# Editing a minibinder against a Methylobacterium phasin domain protein

The target is a phasin domain-containing protein from Methylobacterium.

Target sequence: MSVKTSIPSGLSKVLDQAEGGLRTFVEVQRAAFDEMSERWQESDRAAAISDWLDSLEEVAEFLAECENSAI

Starting binder sequence: EEEEEEEDEEDEELFEKLMNPDELYEPMEIIYRVVLEVTGGDPEVIKAYARFLSADDPDLDDMEKFMKVLLKALKKALS

Backbone model:
Amino acid sequence: MSVKTSIPSGLSKVLDQAEGGLRTFVEVQRAAFDEMSERWQESDRAAAISDWLDSLEEVAEFLAECENSAI
Amino acid sequence: EEEEEEEDEEDEELFEKLMNPDELYEPMEIIYRVVLEVTGGDPEVIKAYARFLSADDPDLDDMEKFMKVLLKALKKALS
């Protein structure tokens, strides 16, 4: 049984837009993260943000894989 | 006399910029639309969006939970 992706070509374009938006957001947030104090970066709040950014990056990476596979 | 308080104010201001979820709404809604089309209306995806919409002031946890549901559904549909 083959579970082949069946993404319509119109969806591939919007997936690319979503990937770009996620990567841009993560890049901006990580740059701002690096400007925060070391005290803040070691806080529980900073850890939660870092985990969230990692999760967004995983989503973007998966979207990129879908785009490469769905053609 | 305490510089620590000034640093805390600067950290809070920067944190507010980091926590600008408005910039995530567009990509999140695009992903939601795609997942619904690919899955044919997965009820878990619909419930997750309804849960997210019912939050008055969604926080990092709310957005993360919704995004994880979207990713899981997309991986299932495409694998």

Nothing here is measured experimentally; the structures and the effects on binding are all computed predictions.

## Design 1: F15L, K17N, L74Y and L78Y

The F15L, K17N, L74Y and L78Y variant looks, in prediction, like a worse binder than the starting design. Originally, binder F15 lies against target W40, R45 and I49, and K17 grazes target Q29. In binder helix 4, L74 and L78 share target F62. The variant cannot be placed reliably, so we cannot tell whether losing a ring or adding tyrosines matters more. The starting design stays.

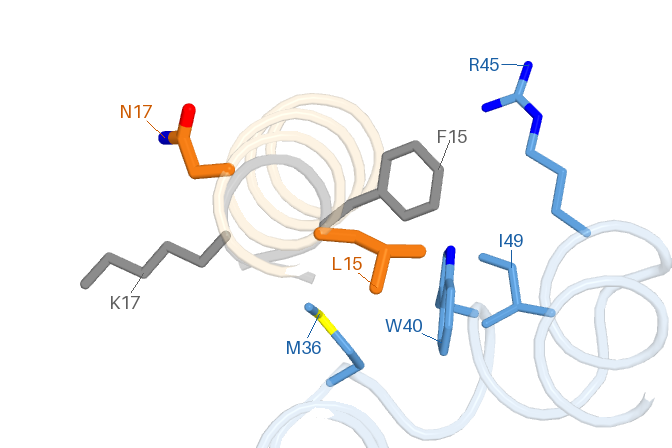
F15L and K17N near target M36, W40, R45 and I49, with old side chains gray, new ones orange and target residues blue. Each close-up shows one of several predicted models, with close polar atoms joined by dashes; only those that persist from model to model count as bonds in the text.

## Design 2: L18T and E37R

Predicted affinity for the L18T and E37R variant stays about the same. Binder L18 rests against target Q29, A32 and W40, whereas the shorter threonine only skims Q29 and A32. The arginine leans more fully on target L11 than glutamate does, and binder E12 gains a salt bridge to target R45. Gains and losses may cancel, and neither edit is kept.

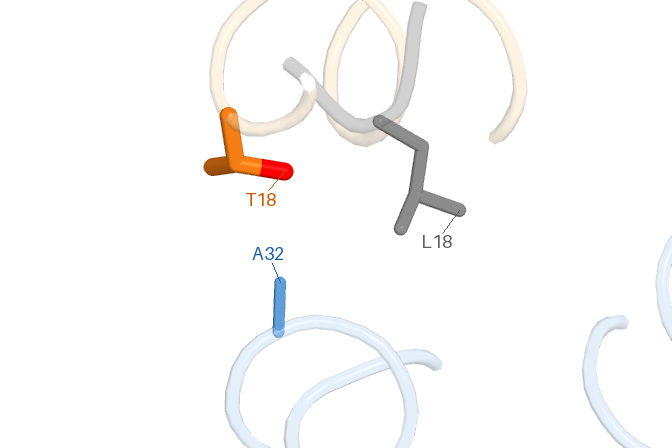
L18T beside target A32, with the old binder laid onto the new pose.

## Design 3: E37S and L71R

With E37S and L71R, modelled binding gets worse. Binder E37 only brushes target L11, but L71 sits against the hydrophobic target pair V59 and F62. Putting a charge there is the likelier problem, although the new complex is too uncertain to confirm it.

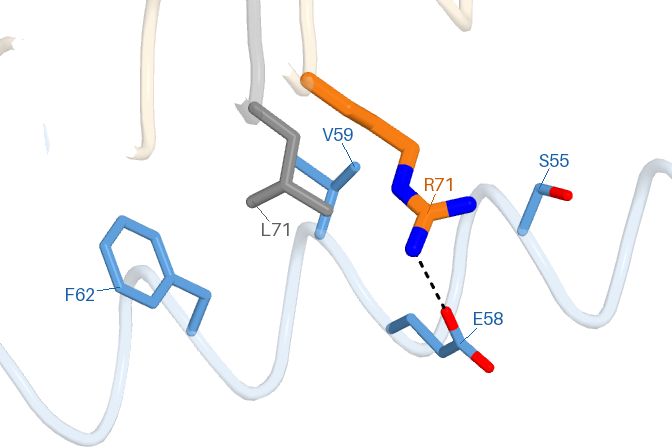
L71R with target S55, E58, V59 and F62.

## Design 4: D11S and L24V

The binder is altered by D11S and L24V, and its predicted grip loosens greatly. Binder D11 hydrogen bonds to target S37 while touching M36 and W40, and binder L24 nestles among target F25, W52 and L56. Both replacements are shorter and may fail to reach these partners, but no dependable arrangement emerges.

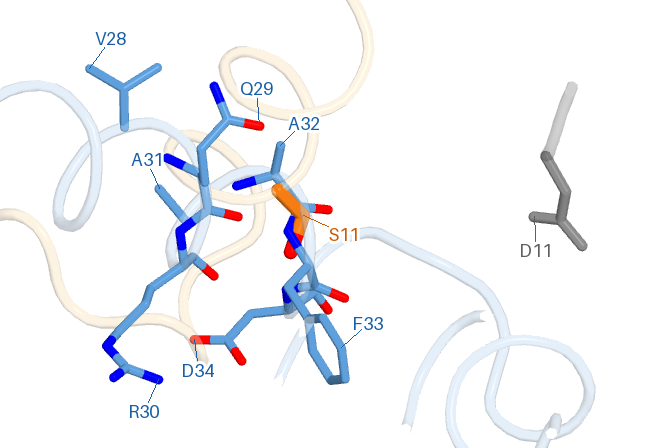
D11S with target V28 through D34, the variant laid onto the earlier design's pose.

## Design 5: I30K and L60I

The I30K and L60I variant is predicted to be a better binder than the best design so far. Binder K30 retains the isoleucine's contacts with target V14 and A18 and also reaches Q17. Lysine plausibly suits this spot because its carbon chain covers nonpolar surface while its tip tolerates a polar neighbour. Binder I60 meets target W52, as leucine does.

Elsewhere, binder E12 pairs with target R45 and binder M19 reaches target W52, though binder L18 lets go of target Q29 and W40. The credit cannot be divided, and both edits are carried forward.

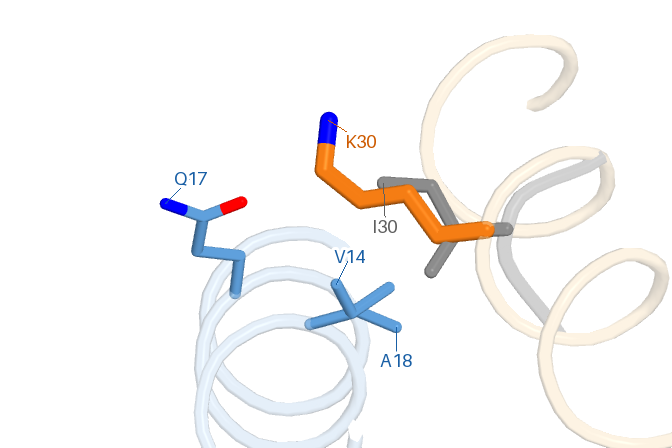
I30K beside target V14, Q17 and A18.

## Design 6: D11L and E37F

Predicted affinity for the D11L and E37F variant falls sharply. A leucine side chain cannot supply the hydrogen bond from binder D11 to target S37, and phenylalanine adds bulk where binder E37 meets target L11. The missing bond is a reasonable suspect, though the variant's placement is unresolved.

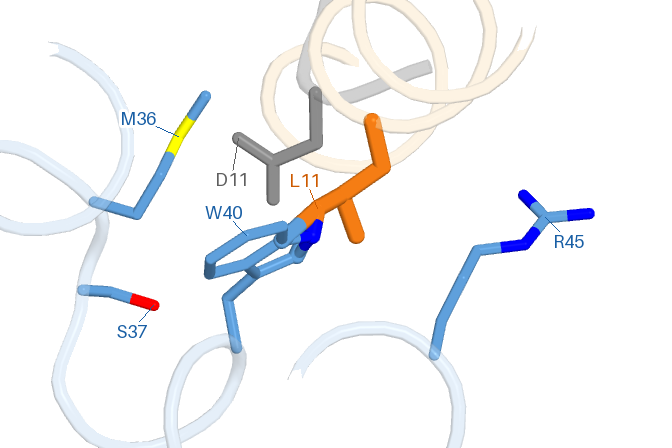
D11L with target M36, S37, W40 and R45.

## Design 7: L14I, F15Y, K17R and P21L

When it comes to L14I, F15Y, K17R and P21L, computed binding gets much better. Binder L14 touches only target M36, while I14 adds A32 and E35. Binder K17 has no stable partner, but R17 forms a salt bridge with target E35 and a backbone hydrogen bond to Q29. Binder Y15 keeps target W40 and R45, giving up M36 and I49, and binder L21 lightly brushes target F25 and W52 where proline has no lasting contact.

Helix 1 thus gains both packing and a complementary charge around target E35, which may explain the improvement, though no edit is isolated. All four are carried forward.

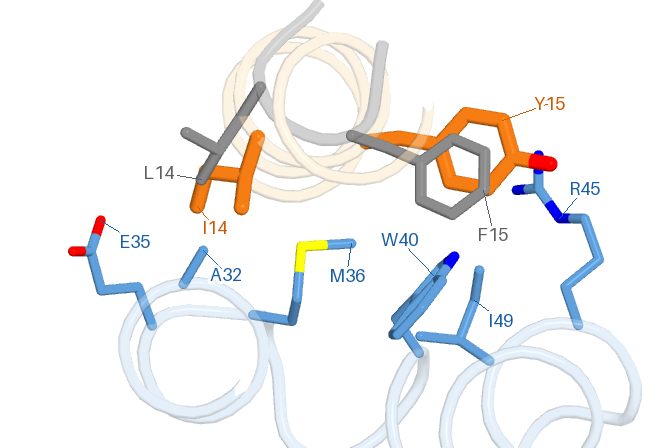
F15Y and L14I with target A32, E35, M36, W40, R45 and I49.

## Design 8: E4K, L18F, E37M and L74T

The binder takes on E4K, L18F, E37M and L74T, and its modelled hold weakens greatly. Binder F18 adds target F33 to the leucine's contacts, M37 and T74 retain target L11 and F62 respectively, and K4 loses a faint contact with target R39. Meanwhile binder D11 loses its hydrogen bonds to target S37. Perhaps the larger ring shifts helix 1 at that anchor's expense. None of these edits is kept.

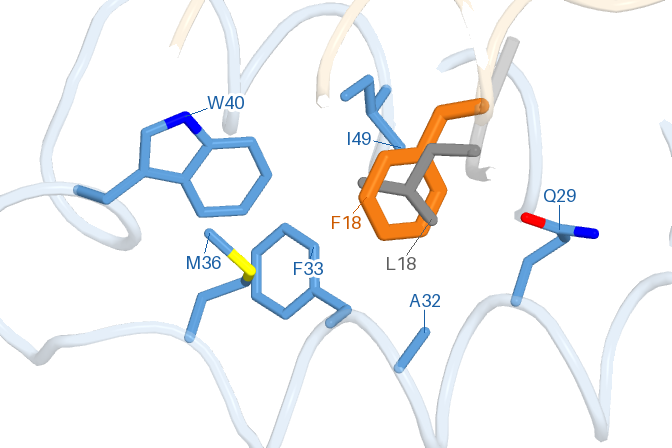
L18F among target Q29, A32, F33, M36, W40 and I49.

## Design 9: D57E and M67R

The D57E and M67R variant is expected to bind worse than the best design so far. Binder position 57, in a loop, has no steady target partner either way. Binder M67 lies against target L22, while R67 turns to target V59. Both partners are hydrophobic, so the arginine's charge is probably poorly accommodated.

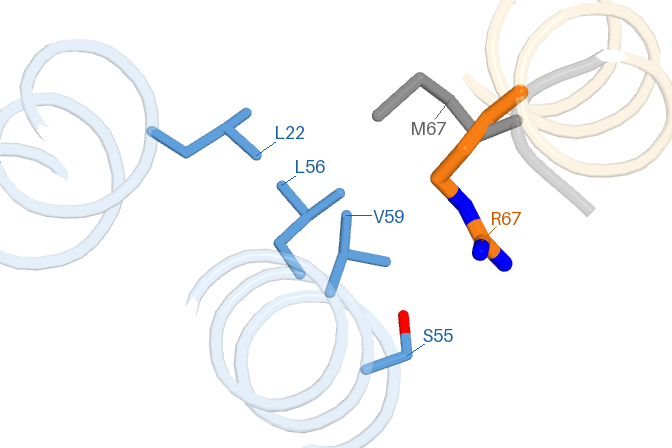
M67R with target L22, S55, L56 and V59.

## Design 10: I31D, I60M, M63Y and E64M

Predicted affinity for the I31D, I60M, M63Y and E64M variant drops steeply. Binder I31 sits against target A18 and L63, and the other three positions gather around target W52. There is no trustworthy new complex to inspect. Burying an aspartate is probably costly, but remodelling the tryptophan's surroundings could also contribute.

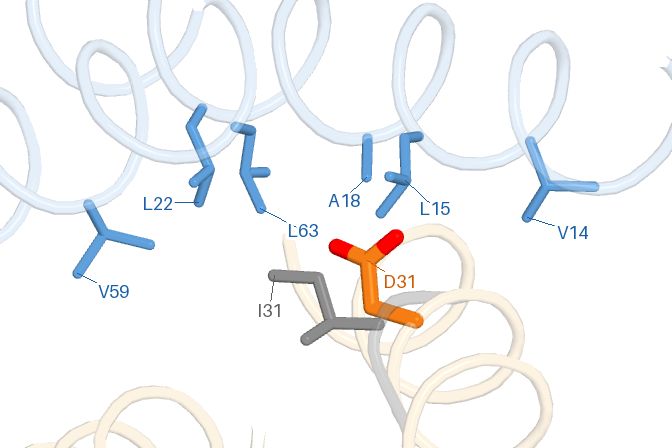
I31D near target V14, L15, A18, L22, V59 and L63, the variant laid onto the earlier design's pose.

## Design 11: Y15W, K30A, V34W and I60V

With Y15W, K30A, V34W and I60V, predicted binding gets much worse. Binder W15 spreads across the target from Q29 to I49 but leaves R45, and binder W34 trades target V14 for I7, L63 and C66. Binder A30 loses target A18 and the lysine's hydrogen bond to Q17, while V60 stays on target W52. Binder D11 also loses its bond to the target S37 backbone. Broader coverage apparently does not repay the lost polar contacts.

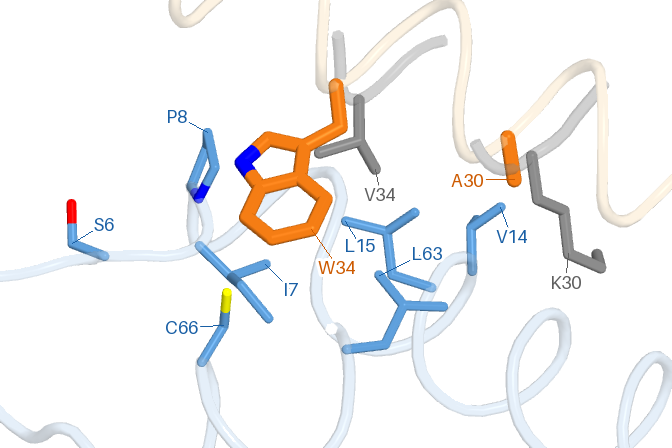
V34W and K30A with target I7, P8, V14, L15, L63 and C66.

## Design 12: E7W, L18K, L24Y and L74F

The binder is changed by E7W, L18K, L24Y and L74F, and its computed grip loosens. Binder Y24 adds target L22, F74 adds target I7, L15 and C66, and position 7 moves from target S37 to R39. Binder K18 forms a salt bridge with target E35 but abandons Q29, W40 and I49. That lost packing, along with binder I14 leaving target A32 and E35, may outweigh the aromatic gains.

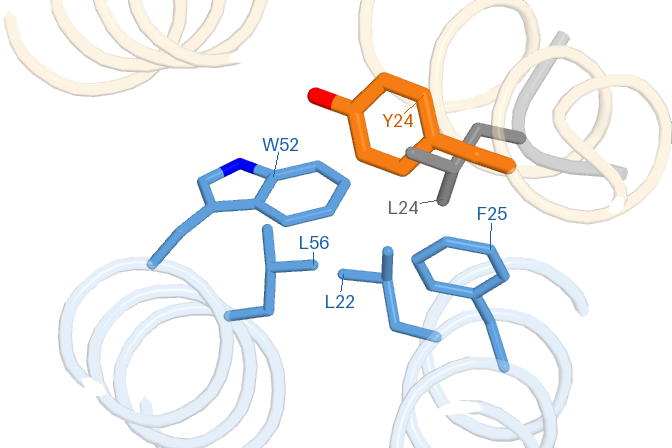
L24Y among target L22, F25, W52 and L56.

## Design 13: R17P, K30Q, R33G and M63F

The R17P, K30Q, R33G and M63F variant is modelled as a worse binder than the best design so far. Binder Q30 still hydrogen bonds to target Q17. However, P17 gives up target Q29 and E35, G33 gives up target V14, and F63 only grazes target W52. Proline and glycine also tend to destabilize helices, which may add to the cost.

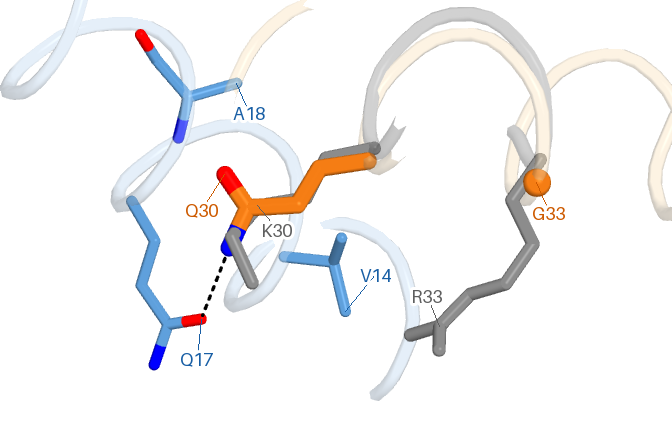
K30Q and R33G beside target V14, Q17 and A18.

## Design 14: R17L and L24M

Predicted affinity for the R17L and L24M variant goes far down. Leucine cannot reproduce the salt bridge from binder R17 to target E35, and flexible methionine may fit target F25, W52 and L56 less snugly than binder L24. Both ideas rest on the old contacts, since the variant has no reliable binding position.

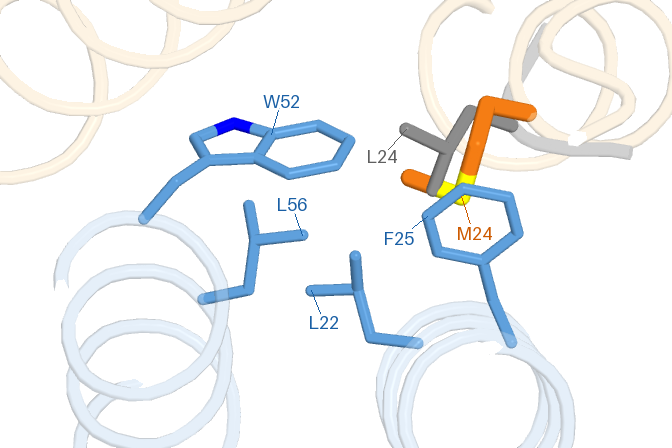
L24M with target L22, F25, W52 and L56.

## Design 15: D11T and L21K

For D11T and L21K, computed binding gets far worse. Binder T11 just skims target W40, lacking the aspartate's contact with M36 and its hydrogen bonds to S37. Binder K21 loses only light contacts with target F25 and W52. The salt bridge from binder R17 to target E35 also disappears, suggesting that the contacts along helix 1 depend on one another.

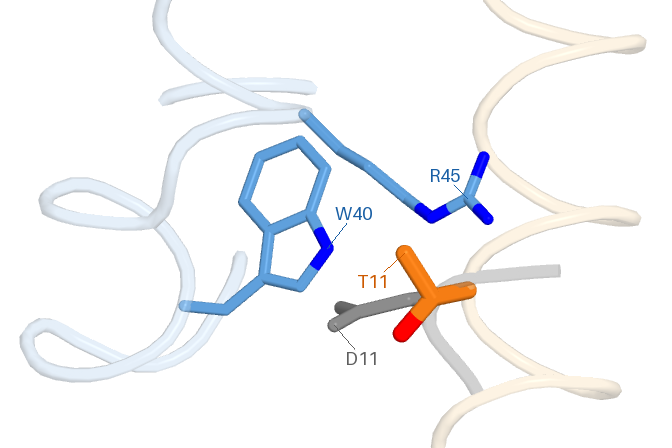
D11T near target W40 and R45, with the old binder laid onto the new pose.

## Design 16: Y15F and R17N

The binder receives Y15F and R17N, and its predicted hold slackens greatly. Binder F15 keeps target W40 and exchanges R45 for A32, M36 and I49. The short, neutral N17 holds neither target E35 nor Q29. This again suggests that the arginine matters, though the missing tyrosine hydroxyl may share the blame.

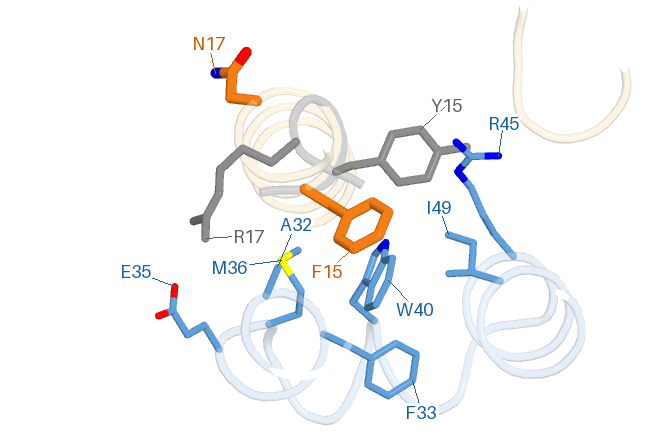
Y15F and R17N with target A32, E35, M36, W40, R45 and I49.

## Design 17: L24W and I60D

The L24W and I60D variant looks, in prediction, like a far worse binder than the best design so far. Binder L24 and I60 both touch target W52. Tryptophan may overcrowd the leucine's site, and aspartate offers charge in place of a nonpolar surface, but the new contacts cannot be assigned with confidence.

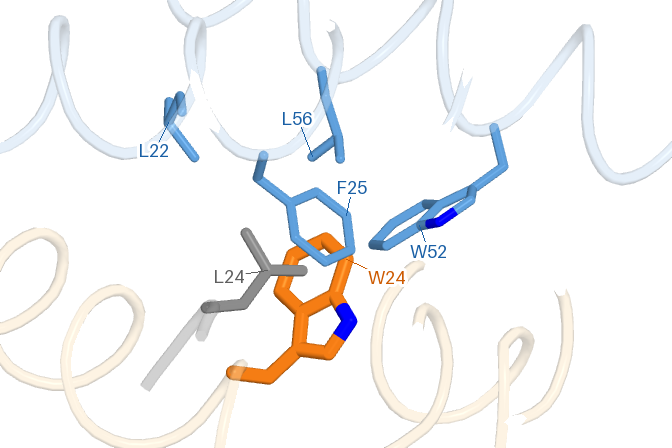
L24W with target L22, F25, W52 and L56, the variant laid onto the earlier design's pose.

## Design 18: I31V and I60L

Predicted affinity for the I31V and I60L variant goes down. Binder V31, one carbon smaller than isoleucine, keeps target L63 but no longer reaches A18, which may leave a gap. Binder L60 still meets target W52, so the contacts do not reveal whether that reversal costs anything. Neither edit is kept.

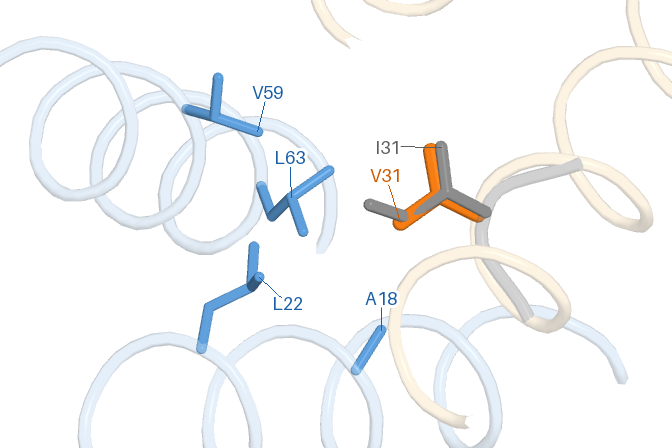
I31V with target A18, L22, V59 and L63.

## The final design and what this target wants

The best overall is design 7, which carries L14I, F15Y, K17R, P21L, I30K and L60I and is predicted to bind far better than the starting design.

Final binder sequence: EEEEEEEDEEDEEIYERLMNLDELYEPMEKIYRVVLEVTGGDPEVIKAYARFLSADDPDIDDMEKFMKVLLKALKKALS

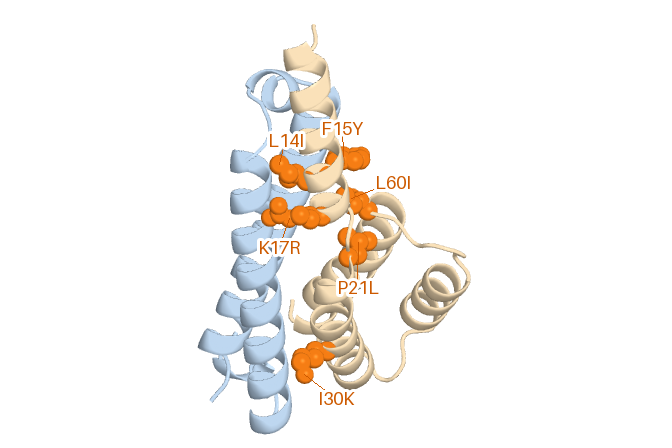
The whole final complex, with the target pale blue, the binder pale orange and side chains that differ from the start as orange spheres.

Because the edits always come in groups, preferences at single positions are inferences. On binder helix 1, the predictions favor polar anchors amid nonpolar packing: aspartate at 11 to hydrogen bond with target S37, and arginine at 17 to pair with target E35. Every design that replaces either fares worse. Around them, binder I14, Y15 and L18 cover target A32, M36, W40 and I49.

On helix 2, the predictions favor medium-sized aliphatic side chains: binder L24 against target F25, W52 and L56, I31 against target A18 and L63, and V34 against target V14 and L15. Binder position 30 suits lysine, whose polar tip can reach target Q17. Helix 4 does best with nonpolar residues, placing binder I60 and M63 on target W52, M67 on target L22, L71 and L74 on target F62, and L78 on target I7 and C66.

The predictions argue against charges at binder positions 31, 60, 67 and 71, against replacing contacting helical residues with proline or glycine, and against larger aromatics that gain surface while the polar anchors slip.